Side-chain edits at the interface between a nanobody and an F420-dependent oxidoreductase

The target was a TIGR03618 family F420-dependent PPOX class oxidoreductase from an Actinomycetes bacterium. The site studied spanned helices, strands and loops, and presented charged, polar and aromatic side chains to the binder, a nanobody of 119 residues. All structures and effects on binding were computed with a model, and none was measured.

Target sequence: MNHLDAIDPELFNNPFATLTTLGAGGDPQMTAVWFRVEDGKILISATARRRKVKNLMADPRCSLFIFHPTTGDYCVELRGTAQVVDDADYAIADLISPRYNADFRGFDSPTDRRMGIIVTPERVIVTDVRAH

Starting nanobody: QVQLAETGGGLVQPGGARTLSCAASESISIFEFVGWYRQAPGKPRELVAEIYSDGEINYGDSLKGRFTISRDNAANTVNLQMNNLAPEDTALYYCNAFSENSPPEQKYWGQGTQVTVSS

Modelled complex:
């Protein structure tokens, strides 16, 4: 089942999503992220020392929130789980970066470890007030 | 535009102590973490210590507990207390910070402050 099929595909033209992860004791953290939709999943790139990566390695539950890029009347929350994988060869990063005209290698110093975050949506909440 | 400024470097005798300070042009609360790095002549840059916004601290393994990082909210600085300094600690020390909410990962570096331990 591709949970994303219920979503207006123009939603994903928004260059940013808000990722919520859970820290110790369930403490929520929200950050803006670049993302890519790939085969019904959401790909995100971050380095290993970032709090969102540490959070997801300890507790894979997460949520992504996206507004439609041209109307505030349509938005989506994607609830699911994330898998964190080593991305030393930048394979996941290279799928994401072209939309942003960027190269993650240019952001990283030698002490950084690039990771891929692969979000599997499990529940989609669409808010659509445009029909009225 | 965030700016980081390191102070506290200089010449120190072996066995001595020194405190480095990293001041930011913005509140240090906007950073997910702030850290100190160093680069000795002929060596790669290495992590000395970092402190997260929630207070979690990590130290570089080579430092054997001689260094302490702390946040001073009143001064808006992140400080590195260095004890029992040895010639091997001679390096250019850099402050580094990551913005908590900036995609892509926005990081900032200071210009560095030299610590020289006389041999």
């Amino acid at each position: 089942m591709n949970h994303l099929d219920a979503i207006d595909p123009e939603l994903f033209n928004n260059p940013f999503a808000t990722l919520t992860t859970l820290g110790a004791g369930g403490d929520p953290q929200m950050t803006a992220v670049w993302f890519r939709v790939e085969d019904g999943k959401i790909l995100i790139s971050a380095t290993a020392r970032r709090r969102k990566v540490k959070n997801l390695m300890a507790d894979p539950r997460c949520s992504l929130f996206i507004f439609h890029p041209t109307t505030g009347d349509y938005c989506v929350e994607l609830r699911g789980t994330a898998q964190v994988v080593d991305d030393a060869d930048y394979a996941i990063a290279d799928l994401i970066s072209p939309r942003y005209n960027a190269d993650f290698r240019g952001f990283d110093s030698p002490t950084d470890r690039r990771m891929g975050i692969i979000v599997t949506p499990e529940r989609v909440i669409v808010t659509d007030v445009r029909a009225h | 535009q965030v700016q980081l400024a390191e102070t506290g470097g200089g010449l120190v005798q072996p066995g001595g102590a020194r405190t480095l300070s990293c001041a930011a042009s913005e509140s240090i609360s906007i950073f997910e973490f702030v850290g100190w790095y160093r680069q000795a002549p002929g060596k790669p840059r290495e992590l000395v210590a970092e402190i997260y916004s929630d207070g979690e601290i990590n130290y570089g393994d080579s430092l054997k507990g001689r260094f302490t990082i702390s946040r001073d909210n009143a001064a808006n600085t992140v400080n590195l207390q260095m004890n029992n300094l040895a010639p091997e600690d001679t390096a250019l020390y850099y402050c580094n910070a990551f913005s908590e909410n900036s995609p892509p990962e926005q990081k900032y570096w200071g210009q560095g402050t030299q610590v020289t331990v006389s041999s």

Residues were numbered sequentially along each chain, without an antibody numbering scheme. Each variant was compared with its parent, the best design up to that point.

The first variant changed binder proline 104 to leucine in CDR3, where the proline rested against target Trp34 and Phe107. The edit was predicted to be neutral and was not kept. Leu104 touched Trp34 but no longer Phe107, suggesting some tolerance at this position.

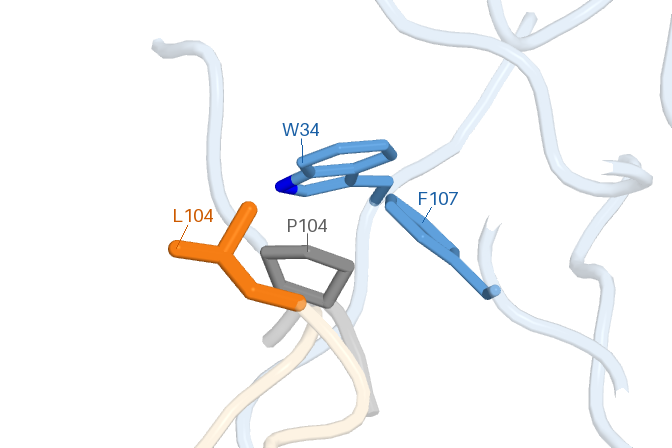
Proline 104 to leucine beside target Trp34 and Phe107, with the old side chain gray, the new one orange and target residues blue. These views use one predicted model apiece and draw its polar contacts as dashes; the description keeps to bonds found in a majority of the models.

The next variant combined glutamate 56 to threonine with glutamate 105 to aspartate. Glu56 in CDR2 had formed salt bridges with target Arg51 and Lys54, and Glu105 in CDR3 with target Arg50. The variant underperformed in silico. Thr56 made no stable contact, whereas Asp105 paired with target Arg50 and Arg114. The lost CDR2 salt bridges were the likelier cause, although this variant did not separate the edits.

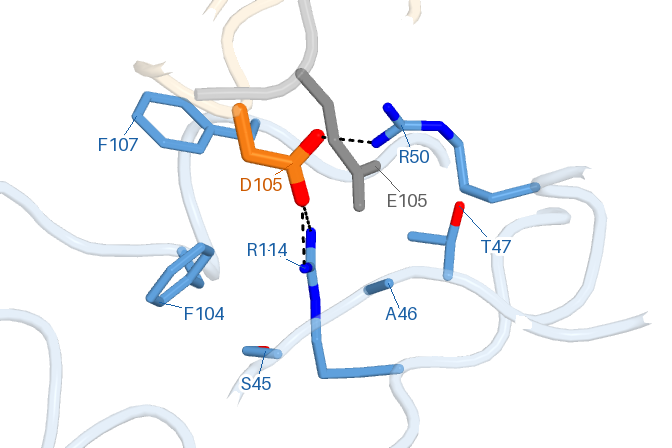
Glutamate 105 to aspartate, with target residues including Thr47, Arg50 and Arg114.

Glutamate 56 to asparagine then altered only the partner of target Arg51 and Lys54. This variant was predicted to bind worse. It could not be placed on the target reliably, so its contacts offered no explanation, though the result was consistent with a need for negative charge here.

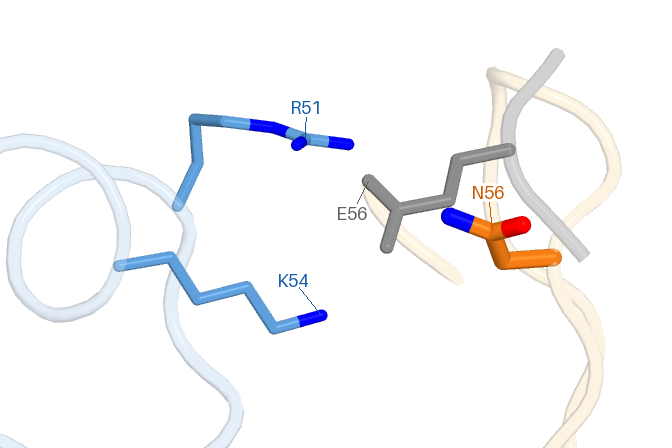
Glutamate 56 to asparagine, shown with target Arg51 and Lys54.

Also in CDR2, tyrosine 52 to aspartate replaced a residue hydrogen-bonded to target Lys54 and the backbone of Arg49. Predicted binding was essentially unchanged, and the parent was retained. Asp52 formed salt bridges with target Arg51 and Lys54, but binder Tyr37 lost its contacts with target Arg49 and Thr111. Gains and losses may have cancelled.

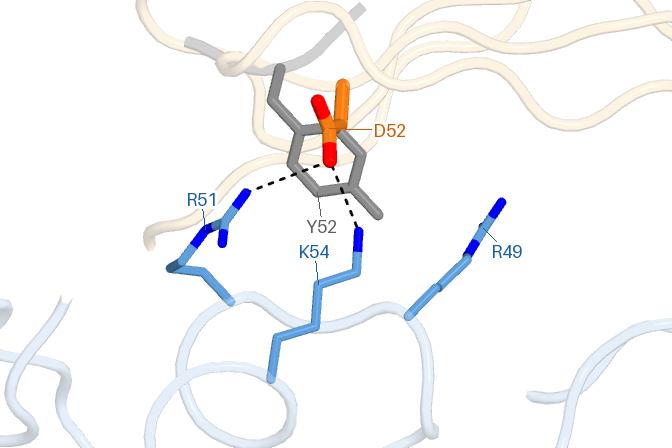
Tyrosine 52 to aspartate, with target Arg49, Arg51 and Lys54.

Lysine 107 to glutamine altered a CDR3 residue that had a salt bridge to target Asp112 and hydrogen bonds to target Ser109 and the Phe107 backbone. The modelled interface improved greatly, and this variant became the parent. Gln107 kept the backbone bond and hydrogen-bonded to Asp112, while binder Asn96 and Trp109 gained contacts with target Arg49 and Ser109, respectively. A neutral amide probably preserved polar bonding without placing a positive charge near Arg49.

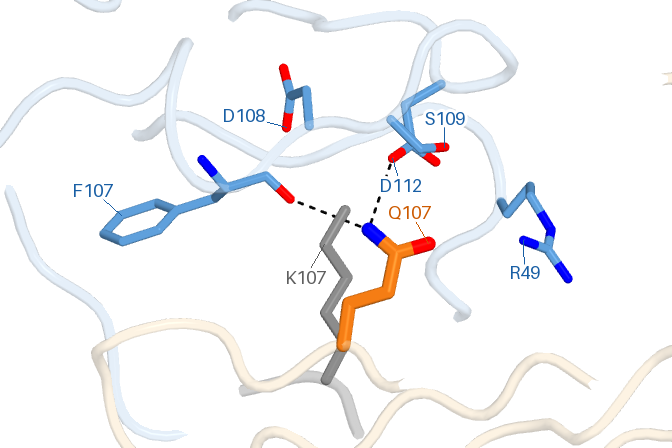
Lysine 107 to glutamine, with target Arg49, Phe107, Asp108, Ser109 and Asp112.

On this parent, glutamate 100 to alanine shortened a CDR3 side chain that only grazed target Thr31 and Arg50. The edit was predicted to be neutral and was not adopted. Ala100 bonded to Arg50 through its backbone, and the original carboxylate appeared to have contributed little.

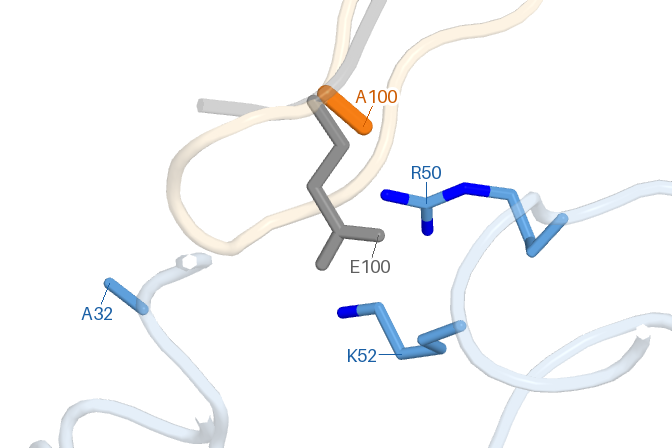
Glutamate 100 to alanine, with target Ala32, Arg50 and Lys52.

Glutamate 32 to serine was paired with proline 104 to threonine. Glu32 in CDR1 had formed a salt bridge with target Arg50 and bonded to the Arg51 backbone, while Pro104 lay against target Trp34 and Phe107. The pair was expected to reduce affinity. Ser32 had no lasting contact, Thr104 touched only Trp34, and CDR2 lost bonds to target Arg49, Arg51 and Lys54. The neighbouring loop may thus have loosened, although neither edit could be singled out.

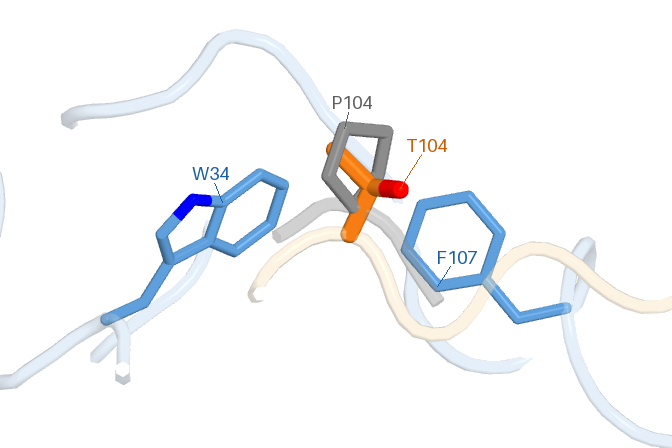
Proline 104 to threonine, with target Trp34 and Phe107.

Aspartate 54 to leucine accompanied asparagine 101 to glutamine. Asp54 in CDR2 had paired with target Arg51, and Asn101 in CDR3 shared a backbone-to-backbone hydrogen bond with target Ala32. The modelled interface deteriorated. Neither new residue engaged the target steadily, so either loss could have been responsible.

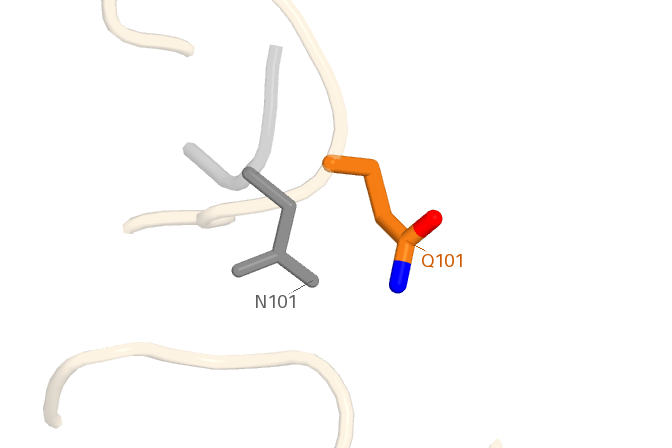
Asparagine 101 to glutamine, with no target residue near enough to be drawn.

In CDR1, phenylalanine 33 to arginine replaced a ring lying against target Arg49. The variant was predicted to bind far worse. The nanobody shifted, Arg33 formed a salt bridge with target Asp112, and binder Glu32 lost its hold on target Arg50 and Arg51. An added positive charge near Arg49, with nothing new to balance it, plausibly drove the displacement.

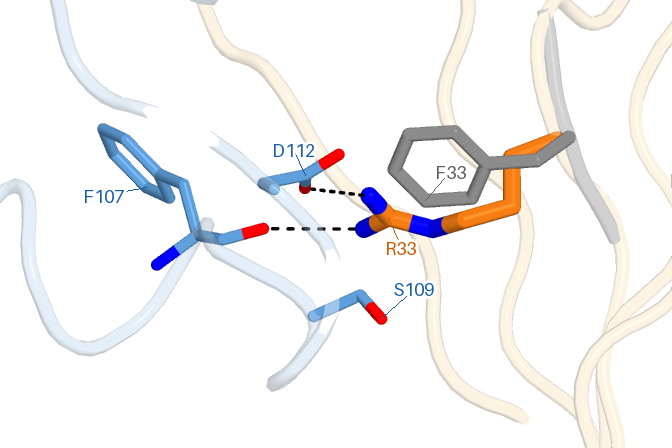
Phenylalanine 33 to arginine, with the old binder overlaid on the new pose beside target Phe107, Ser109 and Asp112.

A broader variant combined glutamate 32 to aspartate, glutamate 100 to aspartate, proline 103 to phenylalanine and glutamine 107 to lysine. Glu32 had engaged target Arg50 and Arg51, and Glu100 had brushed target Thr31 and Arg50. Pro103 had nestled against target Phe16, Ala32, Val33 and Trp34, while Gln107 bonded to target Phe107 and Asp112. The variant underperformed severely in silico. Asp32 disengaged as Asp100 took up contacts with Arg50 and Arg51, Phe103 lost Val33, and binder Trp109 left target Ser109. Restoring Lys107 reversed an earlier gain and probably contributed, but the share of each edit was unresolved.

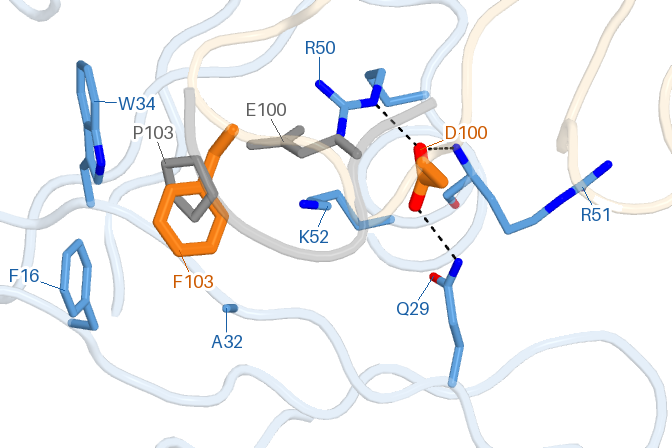
Proline 103 to phenylalanine and glutamate 100 to aspartate, with target residues including Phe16, Trp34, Arg50 and Arg51.

Glutamate 56 to isoleucine and asparagine 101 to tryptophan changed, respectively, the partner of target Arg51 and Lys54 and the residue bonded to target Ala32. Together they were predicted to be strongly deleterious. Ile56 only skimmed Arg51, and Trp101 found no stable partner. The result again fitted a need for an acid at position 56, though the bulky tryptophan may have added to the cost.

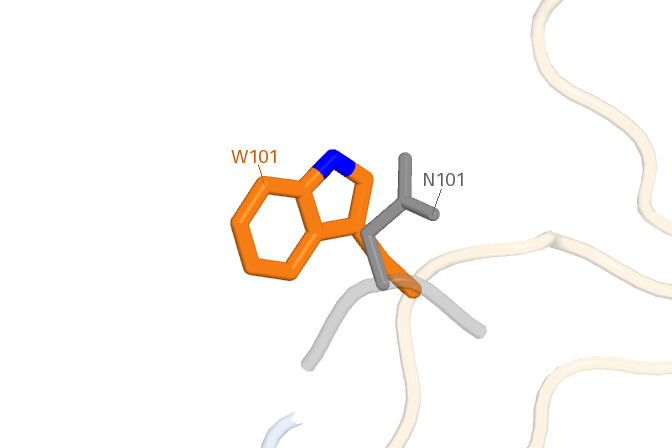
Asparagine 101 to tryptophan, with no target residue close enough to appear.

Aspartate 54 to serine, made alone, replaced the other CDR2 acid paired with target Arg51. It was expected to reduce affinity sharply. Ser54 scarcely reached Arg51 and little else changed, suggesting that the salt bridge mattered and that a hydroxyl could not substitute for the charge.

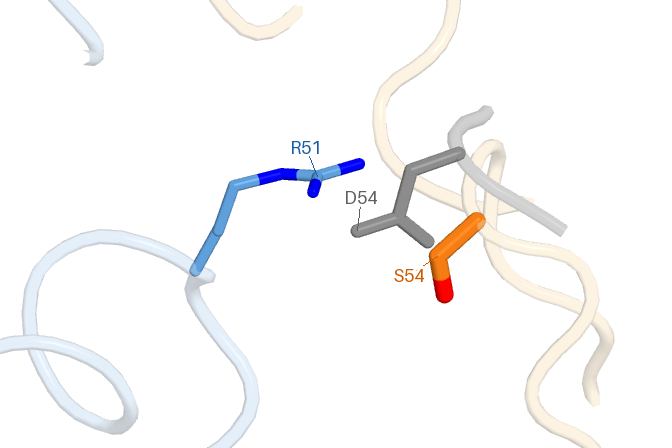
Aspartate 54 to serine, beside target Arg51.

Phenylalanine 33 to tyrosine and phenylalanine 98 to tyrosine added hydroxyls to the CDR1 and CDR3 rings lying against target Arg49 and Arg50, respectively. The variant was predicted to bind worse. Both rings kept their packing and Tyr98 gained a hydrogen bond to Arg50, so the contacts did not explain the decline.

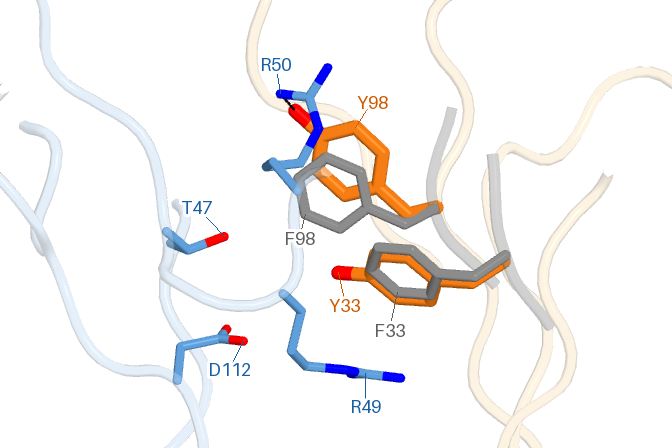
Phenylalanines 33 and 98 to tyrosine, with target Thr47, Arg49, Arg50 and Asp112.

Within CDR3, serine 99 to leucine, glutamate 100 to alanine, proline 104 to serine and glutamine 106 to alanine were made together. Ser99 and Gln106 had lacked steady contacts, Glu100 had grazed target Thr31 and Arg50, and Pro104 had touched target Trp34 and Phe107. The variant outperformed its parent in silico and replaced it. Ser104 kept the aromatic contacts, while both alanines remained marginal. New hydrogen bonds joined the Leu99 backbone to target Arg50, binder Asn101 to the target Ala32 backbone, and binder Glu32 to target Gln29. The loop may have settled more favorably, but no single edit could be credited.

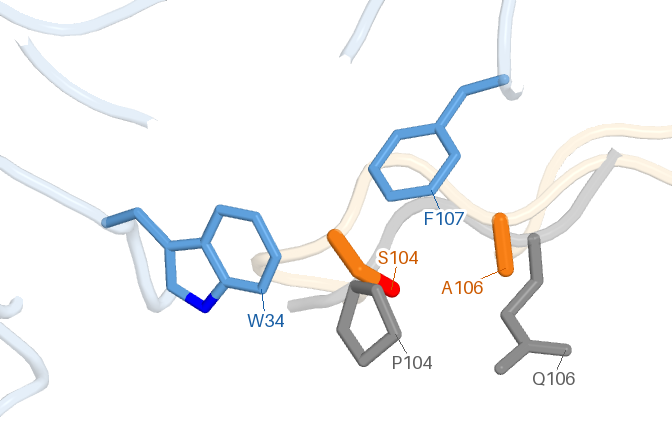
Proline 104 to serine and glutamine 106 to alanine, with target Trp34 and Phe107.

Glutamate 105 to aspartate was then made alone. In the new parent, Glu105 touched target Ala46, bonded to the Thr47 backbone and formed a salt bridge with Arg50. The variant performed comparably in silico and was not carried forward. Asp105 retained the bonds to Thr47 and Arg50 and added a salt bridge to target Arg114, suggesting that either acid suited this basic environment.

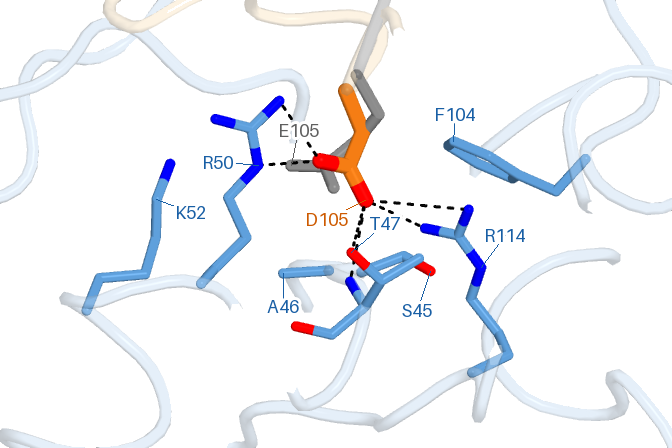
Glutamate 105 to aspartate, with target residues including Ala46, Thr47, Arg50 and Arg114.

Phenylalanine 33 to arginine recurred on this parent, where the ring still lay against target Arg49. The modelled interface deteriorated. Arg33 sat close to Arg49, and binder Tyr37, Tyr52 and Asn101 lost packing contacts, consistent with uncompensated repulsion between the arginines.

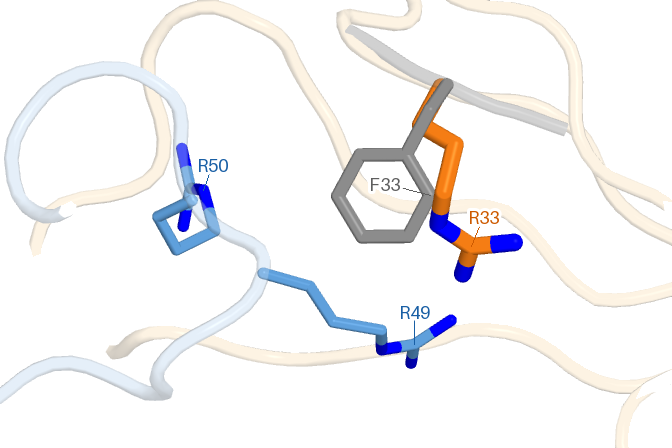
Phenylalanine 33 to arginine, with target Arg49 and Arg50.

Phenylalanine 98 to leucine exchanged the ring against target Arg50 for a branched aliphatic group. The edit was predicted to be deleterious. Leu98 still touched Arg50, although binder Tyr52 lost its packing against target Arg49. Leucine may have given up a flat surface suited to arginine without offering any polar attraction in return.

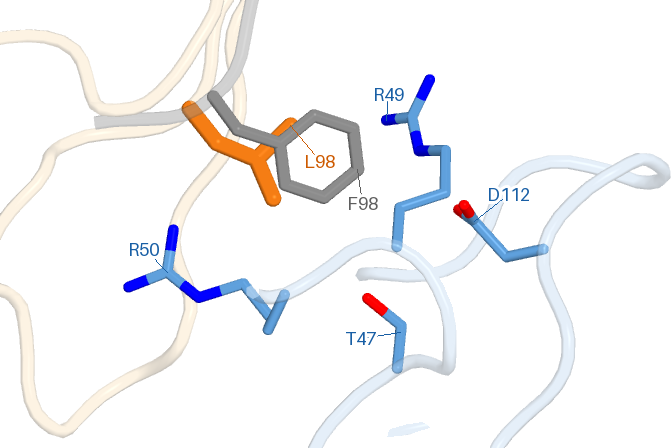
Phenylalanine 98 to leucine, with target Thr47, Arg49, Arg50 and Asp112.

Phenylalanine 33 to arginine was next combined with phenylalanine 98 to aspartate, replacing the rings against target Arg49 and Arg50. The pair was expected to enhance affinity and was kept. Asp98 formed a salt bridge with Arg49 while still touching Arg50, and Arg33 lay against Arg49 despite their like charges. Binder Glu32 and Glu50 lost their salt bridges to target Arg50 and Arg49, respectively. Since Arg33 alone had been unfavorable, Asp98 probably balanced the clustered positive charge. Asp98 was never examined alone, so whether Arg33 helped remained unknown.

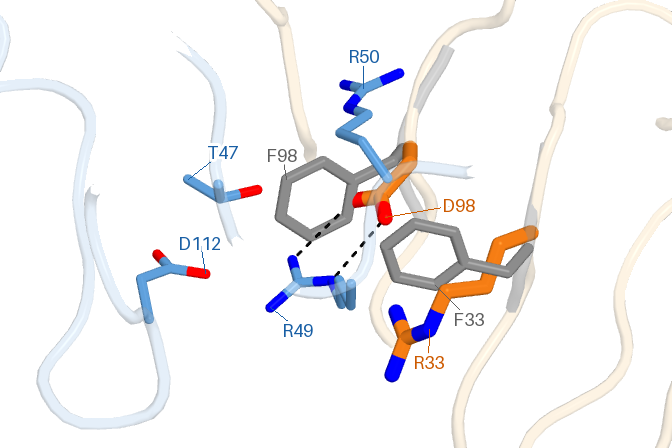
Phenylalanine 98 to aspartate and phenylalanine 33 to arginine, with target Thr47, Arg49, Arg50 and Asp112.

This variant was the best overall and was predicted to bind far better than the starting nanobody, with a confidently modelled interface. Its retained edits gave it Arg33, Asp98, Leu99, Ala100, Ser104, Ala106 and Gln107.

Final nanobody: QVQLAETGGGLVQPGGARTLSCAASESISIFERVGWYRQAPGKPRELVAEIYSDGEINYGDSLKGRFTISRDNAANTVNLQMNNLAPEDTALYYCNADLANSPSEAQYWGQGTQVTVSS

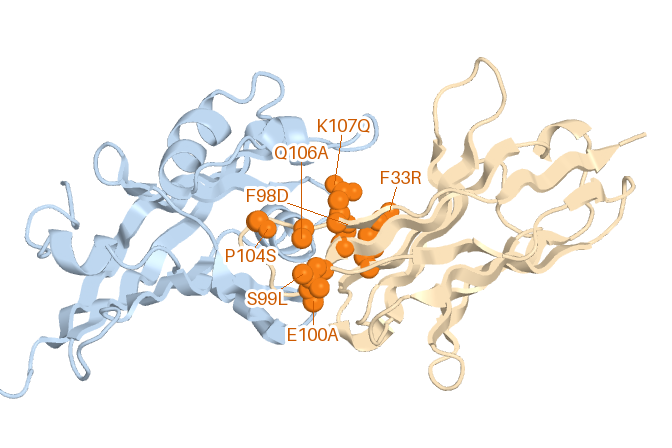
The final complex, with the target pale blue, the binder pale orange and side chains that differ from the start as orange spheres.

Taken together, the predictions favored a binder that met the target's basic stretch of Arg49, Arg50, Arg51 and Lys54 with well-placed acids. The clearest cases were binder Asp54 and Glu56. Position 105 accepted either acid, and Glu32 appeared worth keeping, although it was edited only in combinations. Binder positions 33 and 98 did well as phenylalanines and better as arginine with aspartate. At binder position 107, neutral glutamine was strongly preferred to lysine. Binder Pro103 covered the hydrophobic patch around target Phe16 and Trp34, and binder Asn101 bonded to the target Ala32 backbone, though neither was tested alone. Positions 52, 100 and 104 tolerated change. The predictions argued against removing the acids at 54 and 56, placing leucine at 98 or tyrosines at both 33 and 98, and bringing unbalanced positive charge near target Arg49.